Interviewer: How does a small protein grip a surface that mixes exposed aromatic rings, charged side chains and backbone groups in need of hydrogen bonds? That is the problem this site on perlustrin, from the abalone Haliotis laevigata, poses for a 94-residue minibinder.

The target sequence is: LSCASCENAACPAIGLPCKPSEYVYTPCGCCPQCPLELGQPCGSFTQRCQFDLWCLRRKGNKIEAYKYVPWHLDFKGVCARVDV

The starting binder is: GLSSGRLSRREIRALMRELRRRFRRFRRRARAGVPAEEMEREYLRLEAMGLLLMRSGDPRGQRFAYRMAKRAYRVFDRHYPGYFSVDDRVARAA

Here is the predicted structure of the unmutated complex.
Amino acid sequence: LSCASCENAACPAIGLPCKPSEYVYTPCGCCPQCPLELGQPCGSFTQRCQFDLWCLRRKGNKIEAYKYVPWHLDFKGVCARVDV
Amino acid sequence: GLSSGRLSRREIRALMRELRRRFRRFRRRARAGVPAEEMEREYLRLEAMGLLLMRSGDPRGQRFAYRMAKRAYRVFDRHYPGYFSVDDRVARAA
């Protein structure tokens, strides 16, 4: 994984719709983001899903889900609740 | 204002040393069976330090942060199976 420098990145001055305590980053992102909501696409290069949601992928009758998608995996899913 | 947070080369090296020290402690505590909820908070703190290195633009710092993130994840997953990941075997058991 190789990321560009954030030295010249400009982040919006306007606050995000979530609380500052909830701010998250993508692995290569320079600016804070809000966690992903139920049903939103997620993966290795997105920010994490909201608290208690997992990034879930279904393939046939099989599931695979991550609370925090590891940076080294090439994973894509959708934020969902997982019965544990 | 808010522009004074850029890391010098010396600060980047110090952050790398601190991240390594905290990772070793994290691994030791996971092996000792510290409760998963406490270790989850520690994992997220390691991630936050790694993200500071990723945003620094320093190639050595970024490569180190990537490696440490992978290691921290693997340590947590090994000692707390099912806490960060679920697959067919776990789901079928539920």

Designer: Every structure and outcome here is a prediction, untested by experiment. In the starting model, the binder's second and third helices cover the target's Tyr68, Pro70, Trp71, His72 and N-terminal region. A short binder strand and its flanking loops pair with the target backbone from Ile63 to Lys67.

Interviewer: Which direction does binding move with Lys70→Glu, in the binder's third helix?

Designer: Nowhere; predicted binding stays flat. Either side chain rests against the target's His72, so this contact seems indifferent to the charge reversal. The starting design remains the running best.

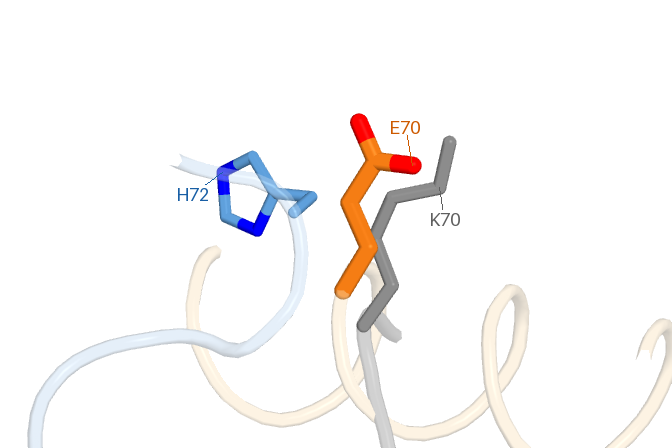
Lys70→Glu beside target His72, with the old side chain gray, the new one orange and target residues blue. Only one of the repeated predictions is pictured each time, with dashes for its possible hydrogen bonds; only those that persist from model to model count as bonds in the text.

Interviewer: Is Gly50→Gln/Lys70→Glu neutral as far as binding goes?

Designer: No, it's predicted to be beneficial. Gly50, in the second helix, hardly reaches the target's Trp71, whereas glutamine supplies a side chain that lies against it. Glu70 still meets target His72. Since that mutation does little alone, the gain probably comes from Gln50 or from the pairing. Both enter the running best.

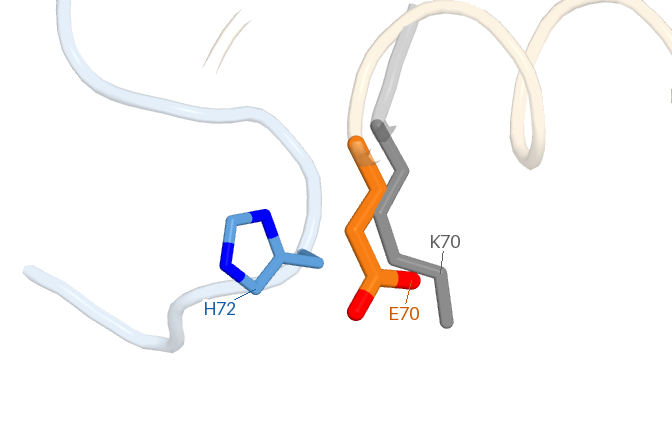
The Lys70→Glu mutation of this pair, with target His72.

Interviewer: Would Ala69→His make the binder better?

Designer: Probably, yes, and it carries forward. Alanine in the third helix touches only the target's Trp71. Histidine also reaches target Pro70 and hydrogen-bonds to Trp71, although the binder's Tyr66 loses its bond to that residue's backbone. A polar ring plausibly fills this space better than a methyl group.

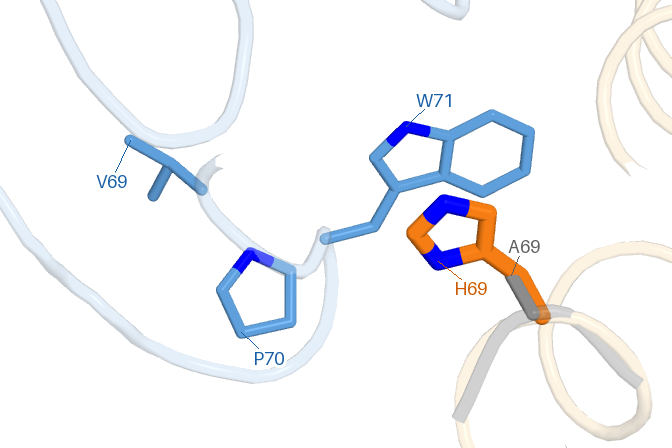
Ala69→His with target Val69, Pro70 and Trp71.

Interviewer: Which way does Gln50→Phe take binding?

Designer: Neither way, in the prediction. Phenylalanine lies against the target's Trp71 just as glutamine does, which suggests that occupying the space matters more than aromatic character. Gln50 stays.

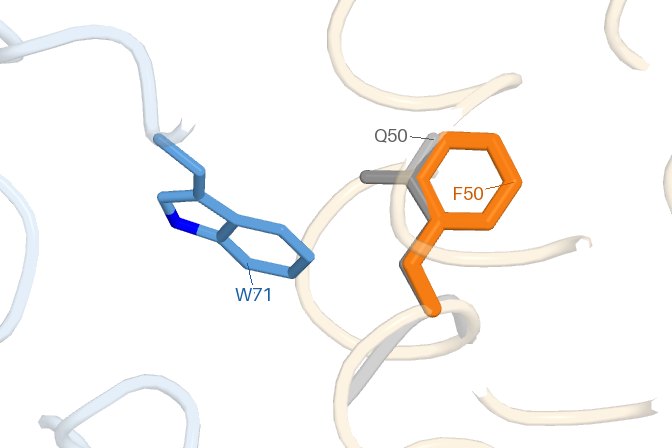
Gln50→Phe beside target Trp71.

Interviewer: Is Leu2→Ser, in the binder's opening loop, a neutral mutation?

Designer: Yes, it's predicted to be neutral. Leucine only grazes the target's Tyr25 and Cys30, and serine makes no lasting contact, so there seems little to lose. The running best keeps leucine.

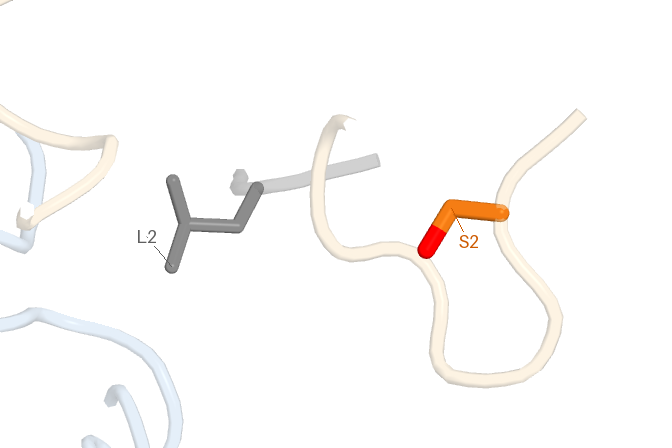
Leu2→Ser, with the old binder laid onto the new pose and no target residue near enough to draw.

Interviewer: Would Leu51→Phe improve the binder?

Designer: Probably not; predicted binding looks worse. Leucine in the second helix sits among the target's Tyr25, Pro27 and Trp71. Phenylalanine keeps these and adds Thr26, but other contacts rearrange, and the binder's His69 loses its hydrogen bond to target Trp71. The rigid ring may be too bulky to settle here without disturbing its neighbours. Leucine stays.

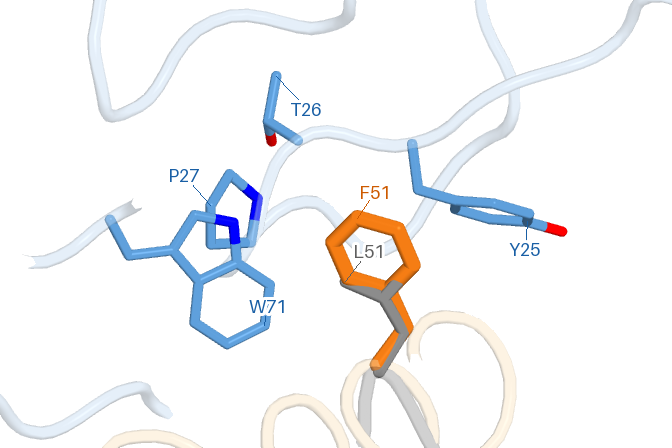
Leu51→Phe among target Tyr25, Thr26, Pro27 and Trp71.

Interviewer: Where does binding go with Arg55→Val, further along that helix?

Designer: It's expected to stay level. Arginine touches the target's Cys6, Tyr25 and Cys30, while valine touches Cys6 and Cys28 and forms a backbone hydrogen bond with Cys6. Such a bond needs no particular side chain, and the exchange appears even. Arg55 stays.

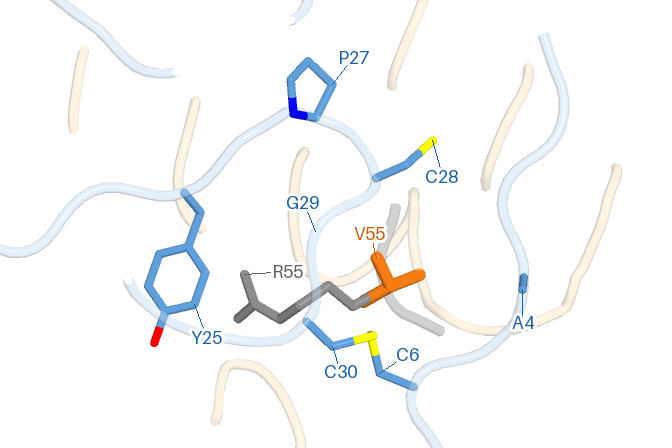
Arg55→Val with nearby target residues, including Cys6, Tyr25, Cys28 and Cys30.

Interviewer: Is Leu46→Met/Tyr66→Glu/Tyr73→Phe neutral for binding?

Designer: Yes, as modelled, and none is kept. Position 46 has no lasting target contact either way. At binder position 66, glutamate gives up the target's Trp71 and His72 but keeps Leu1 and bonds to its backbone, perhaps compensating. Phe73 retains tyrosine's contacts with the target's Tyr66 and Pro70, suggesting that they depend on the ring rather than the hydroxyl.

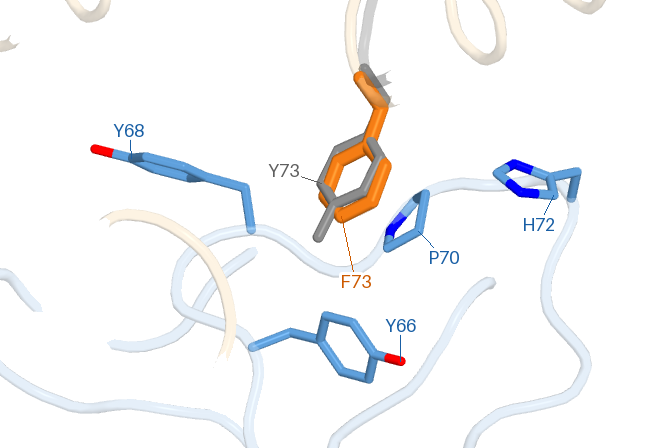
Tyr73→Phe with target Tyr66, Tyr68, Pro70 and His72.

Interviewer: Would Leu51→Lys/Phe84→Leu/Ser85→Lys make a better binder?

Designer: Probably, though the predicted gain is slight. Lys51 keeps leucine's contacts with the target's Tyr25, Pro27 and Trp71 and adds a hydrogen bond to the Tyr25 backbone, as suits a flexible hydrocarbon stem with a charged tip. In the loop, Leu84 preserves the contact with target Tyr68 and the backbone bond to Lys67. On the strand, Lys85 keeps target Tyr66 and also reaches acidic Glu64. All three join the running best, with their separate contributions unknown.

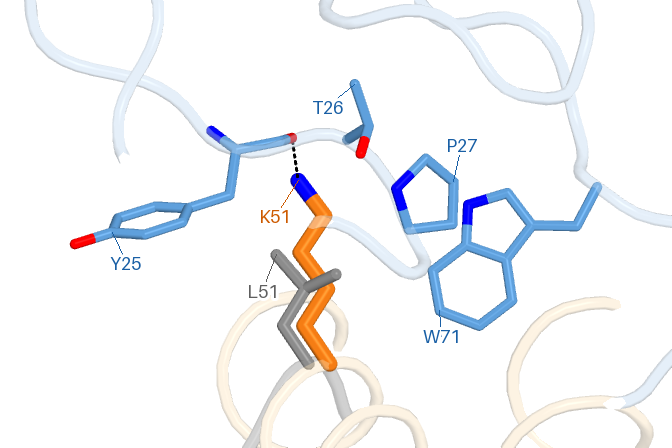
Leu51→Lys among target Tyr25, Thr26, Pro27 and Trp71.

Interviewer: Which direction does binding move with Arg55→Met?

Designer: The prediction stays flat. Methionine loses arginine's contact with the target's Gly29 but still touches Cys6 and shares a backbone bond with it. A positive charge seems unnecessary here, but the running best is unchanged.

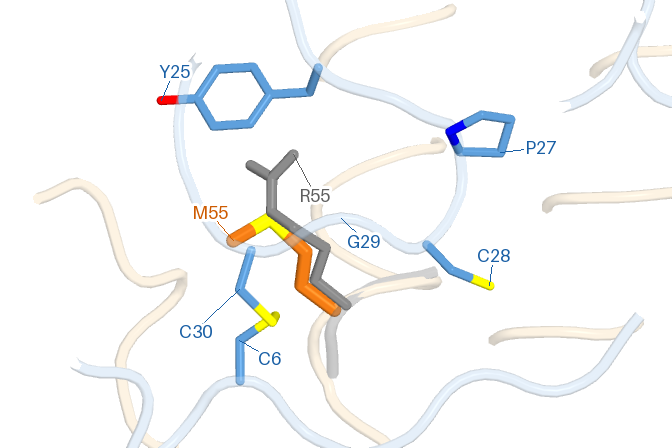
Arg55→Met with nearby target residues, including Cys6 and Gly29.

Interviewer: Is Lys51→Leu/Tyr66→Lys/His69→Ala a neutral combination?

Designer: No, it's predicted to be detrimental, and it is dropped. Leu51 loses the target's Tyr25, backbone bond included. Lys66 keeps target Trp71 but loses Leu1 and His72. Ala69 touches target Trp71 and His72 but gives up Pro70 and a bond to the Trp71 backbone. Undoing the helpful histidine plausibly contributes, though this trial cannot apportion the loss.

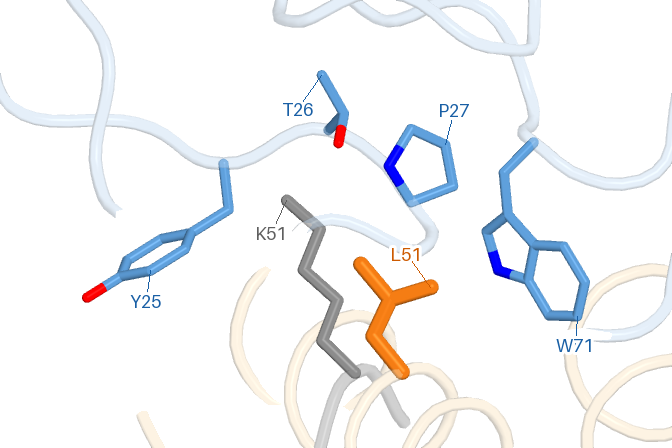
Lys51→Leu with target Tyr25, Thr26, Pro27 and Trp71.

Interviewer: Would Asp87→Ile, on the binder's strand, help?

Designer: Probably not; computed binding looks unchanged. Both side chains merely brush the target's Ile63 and Glu64. Removing a negative charge near that glutamate might seem useful, but the contact may be too marginal to matter. Asp87 stays.

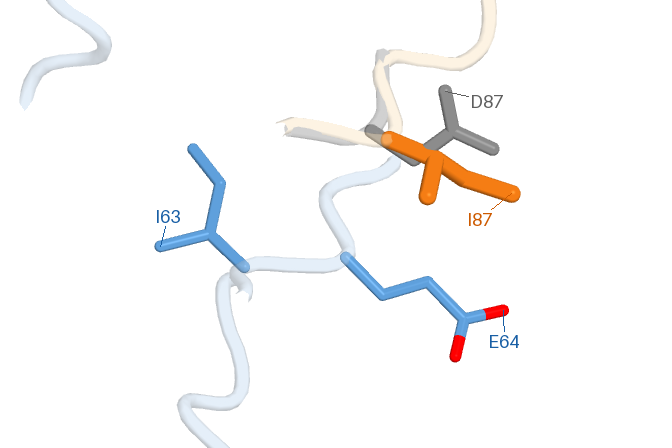
Asp87→Ile near target Ile63 and Glu64.

Interviewer: How does binding move with Gly5→Lys/Asp88→Tyr/Arg89→Met, all in loops?

Designer: It holds level in the prediction. Position 5 stays clear of the target. Tyr88 trades the target's Lys62 for Ile63, Val82 and Val84, keeps the backbone pairing with Ile63 and bonds to the Asp83 backbone. Met89 reaches target Asn61 and Lys62, where arginine has no stable partner. The added contacts don't explain the flat result, and none of these mutations is kept.

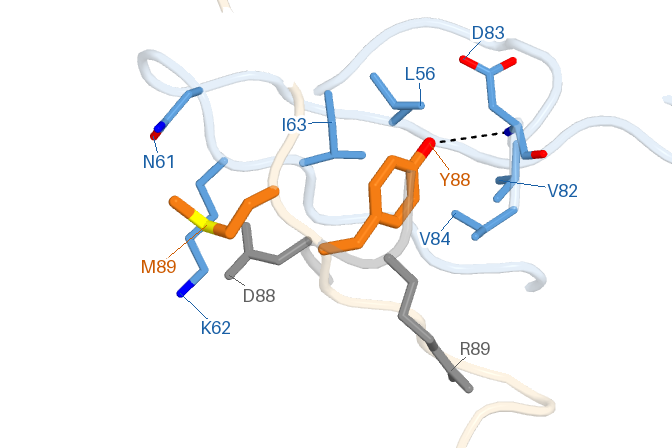
Asp88→Tyr/Arg89→Met with target residues including Asn61, Lys62, Ile63, Val82, Asp83 and Val84.

Interviewer: Is Gln62→Tyr/Tyr83→Phe neutral?

Designer: Yes, by prediction. In the third helix, glutamine touches the target's Cys3 and bonds to its backbone. Tyrosine loses the bond but spreads across Leu1, Ser2 and Cys3, possibly an even trade. Either ring at binder loop position 83 only skims target Trp54 and Lys67. Neither mutation carries forward.

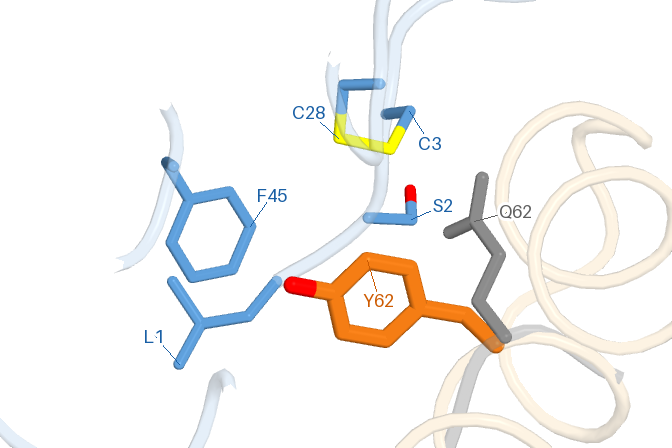
Gln62→Tyr with target Leu1, Ser2, Cys3, Cys28 and Phe45.

Interviewer: Would Glu40→Ala/Met54→Val/Tyr66→Thr make the binder better?

Designer: Probably not; modelled binding looks worse. Alanine in the second helix removes a salt bridge to the target's Lys67, along with a hydrogen bond and packing against Tyr68. Val54 retains methionine's partners, target Leu1, Cys3 and Trp71. Thr66 loses target Trp71 and His72 while bonding to the Leu1 backbone. Glutamate makes that same trade in an earlier, neutral combination, so losing Glu40 is a likely cause, though it isn't isolated. The running best stands.

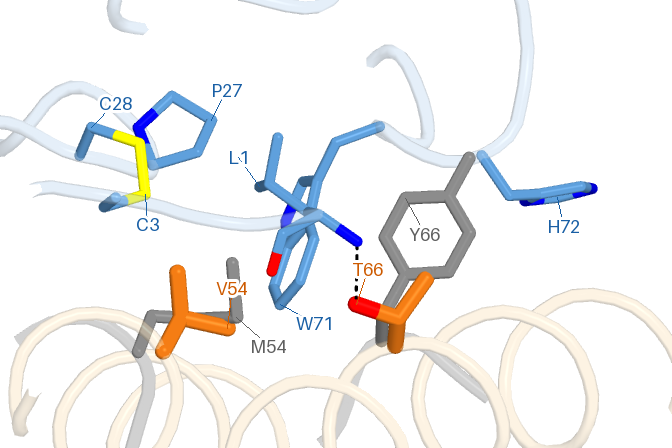
Met54→Val/Tyr66→Thr with target residues including Leu1, Cys3, Trp71 and His72.

Interviewer: Which way does binding go with Asp87→Met?

Designer: Nowhere, according to the model. Methionine rests against the target's Glu64, which aspartate hardly reaches, but the binder's Lys85 loses its own contact there. One may simply replace the other. Asp87 stays.

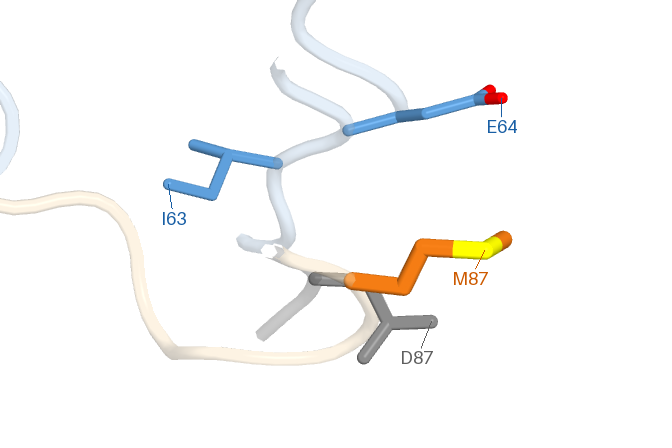
Asp87→Met beside target Ile63 and Glu64.

Interviewer: Is Tyr83→Glu neutral as far as binding goes?

Designer: Yes, it's expected to be. Glutamate could in principle pair with the target's Lys67, but like tyrosine it remains at the fringe of that residue and Trp54, forming no salt bridge. Tyrosine is retained.

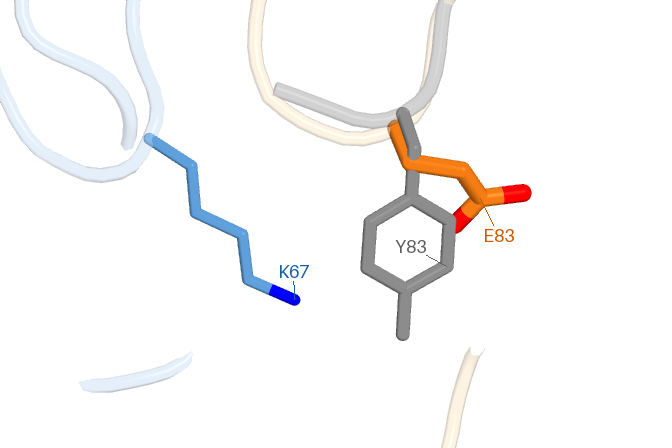
Tyr83→Glu near target Lys67.

Interviewer: Would Ser56→Thr, in the second helix, improve the binder?

Designer: Probably, by a slight predicted margin, and it joins the running best. Threonine adds a methyl group, yet both residues only graze the target's Ser5. The contacts don't account for the gain.

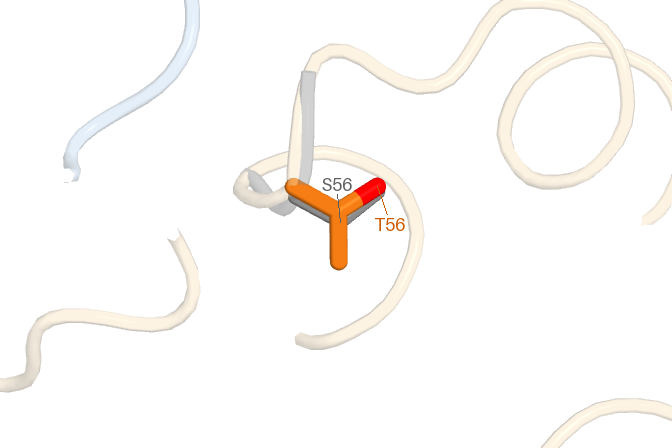
Ser56→Thr, with no target residue close enough to draw.

Interviewer: Which design comes out best overall?

Designer: The one carrying Gly50→Gln/Leu51→Lys/Ser56→Thr/Ala69→His/Lys70→Glu/Phe84→Leu/Ser85→Lys. It is predicted to bind far better than the start, and its interface is modelled with confidence.

Its sequence is: GLSSGRLSRREIRALMRELRRRFRRFRRRARAGVPAEEMEREYLRLEAMQKLLMRTGDPRGQRFAYRMHERAYRVFDRHYPGYLKVDDRVARAA

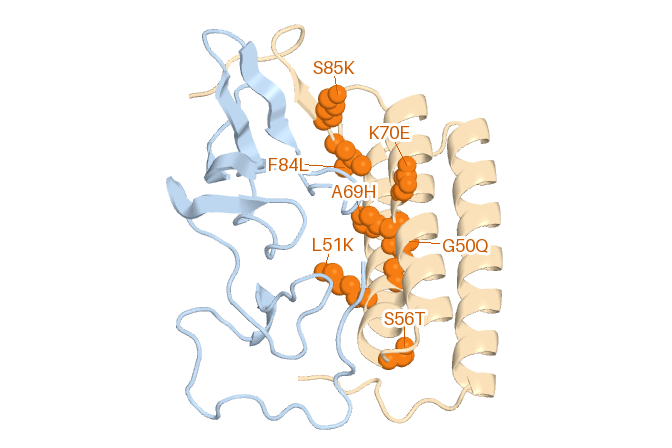
The whole final complex, with the target pale blue, the binder pale orange and side chains that differ from the start as orange spheres.

Interviewer: So what does this target want from a binder?

Designer: The predictions favor surrounding the target's Trp71, here with binder residues Gln50, Lys51, Met54, Tyr66 and His69. Histidine at 69 has the clearest individual support. Position 50 appears to need a side chain that reaches the tryptophan, and glutamine or phenylalanine serves. Position 51 suits leucine or lysine, the latter also bonding to target backbone.

Alongside that patch, the favored models keep the binder's acidic Glu40 against target Lys67 and Tyr68, hydrophobic residues at binder positions 44 and 84 against that same tyrosine, and a ring at 73 against target Pro70. Binder residues 84 and 86 pair with the target's backbone. These features recur in the models, but no trial isolates their worth.

The predictions show little preference among the side chains tried at binder positions 2, 55, 70, 83 and 87. They argue against phenylalanine at 51, and against combinations that strip contacts from the target's Trp71 region while replacing the binder's His69 or Glu40 with alanine.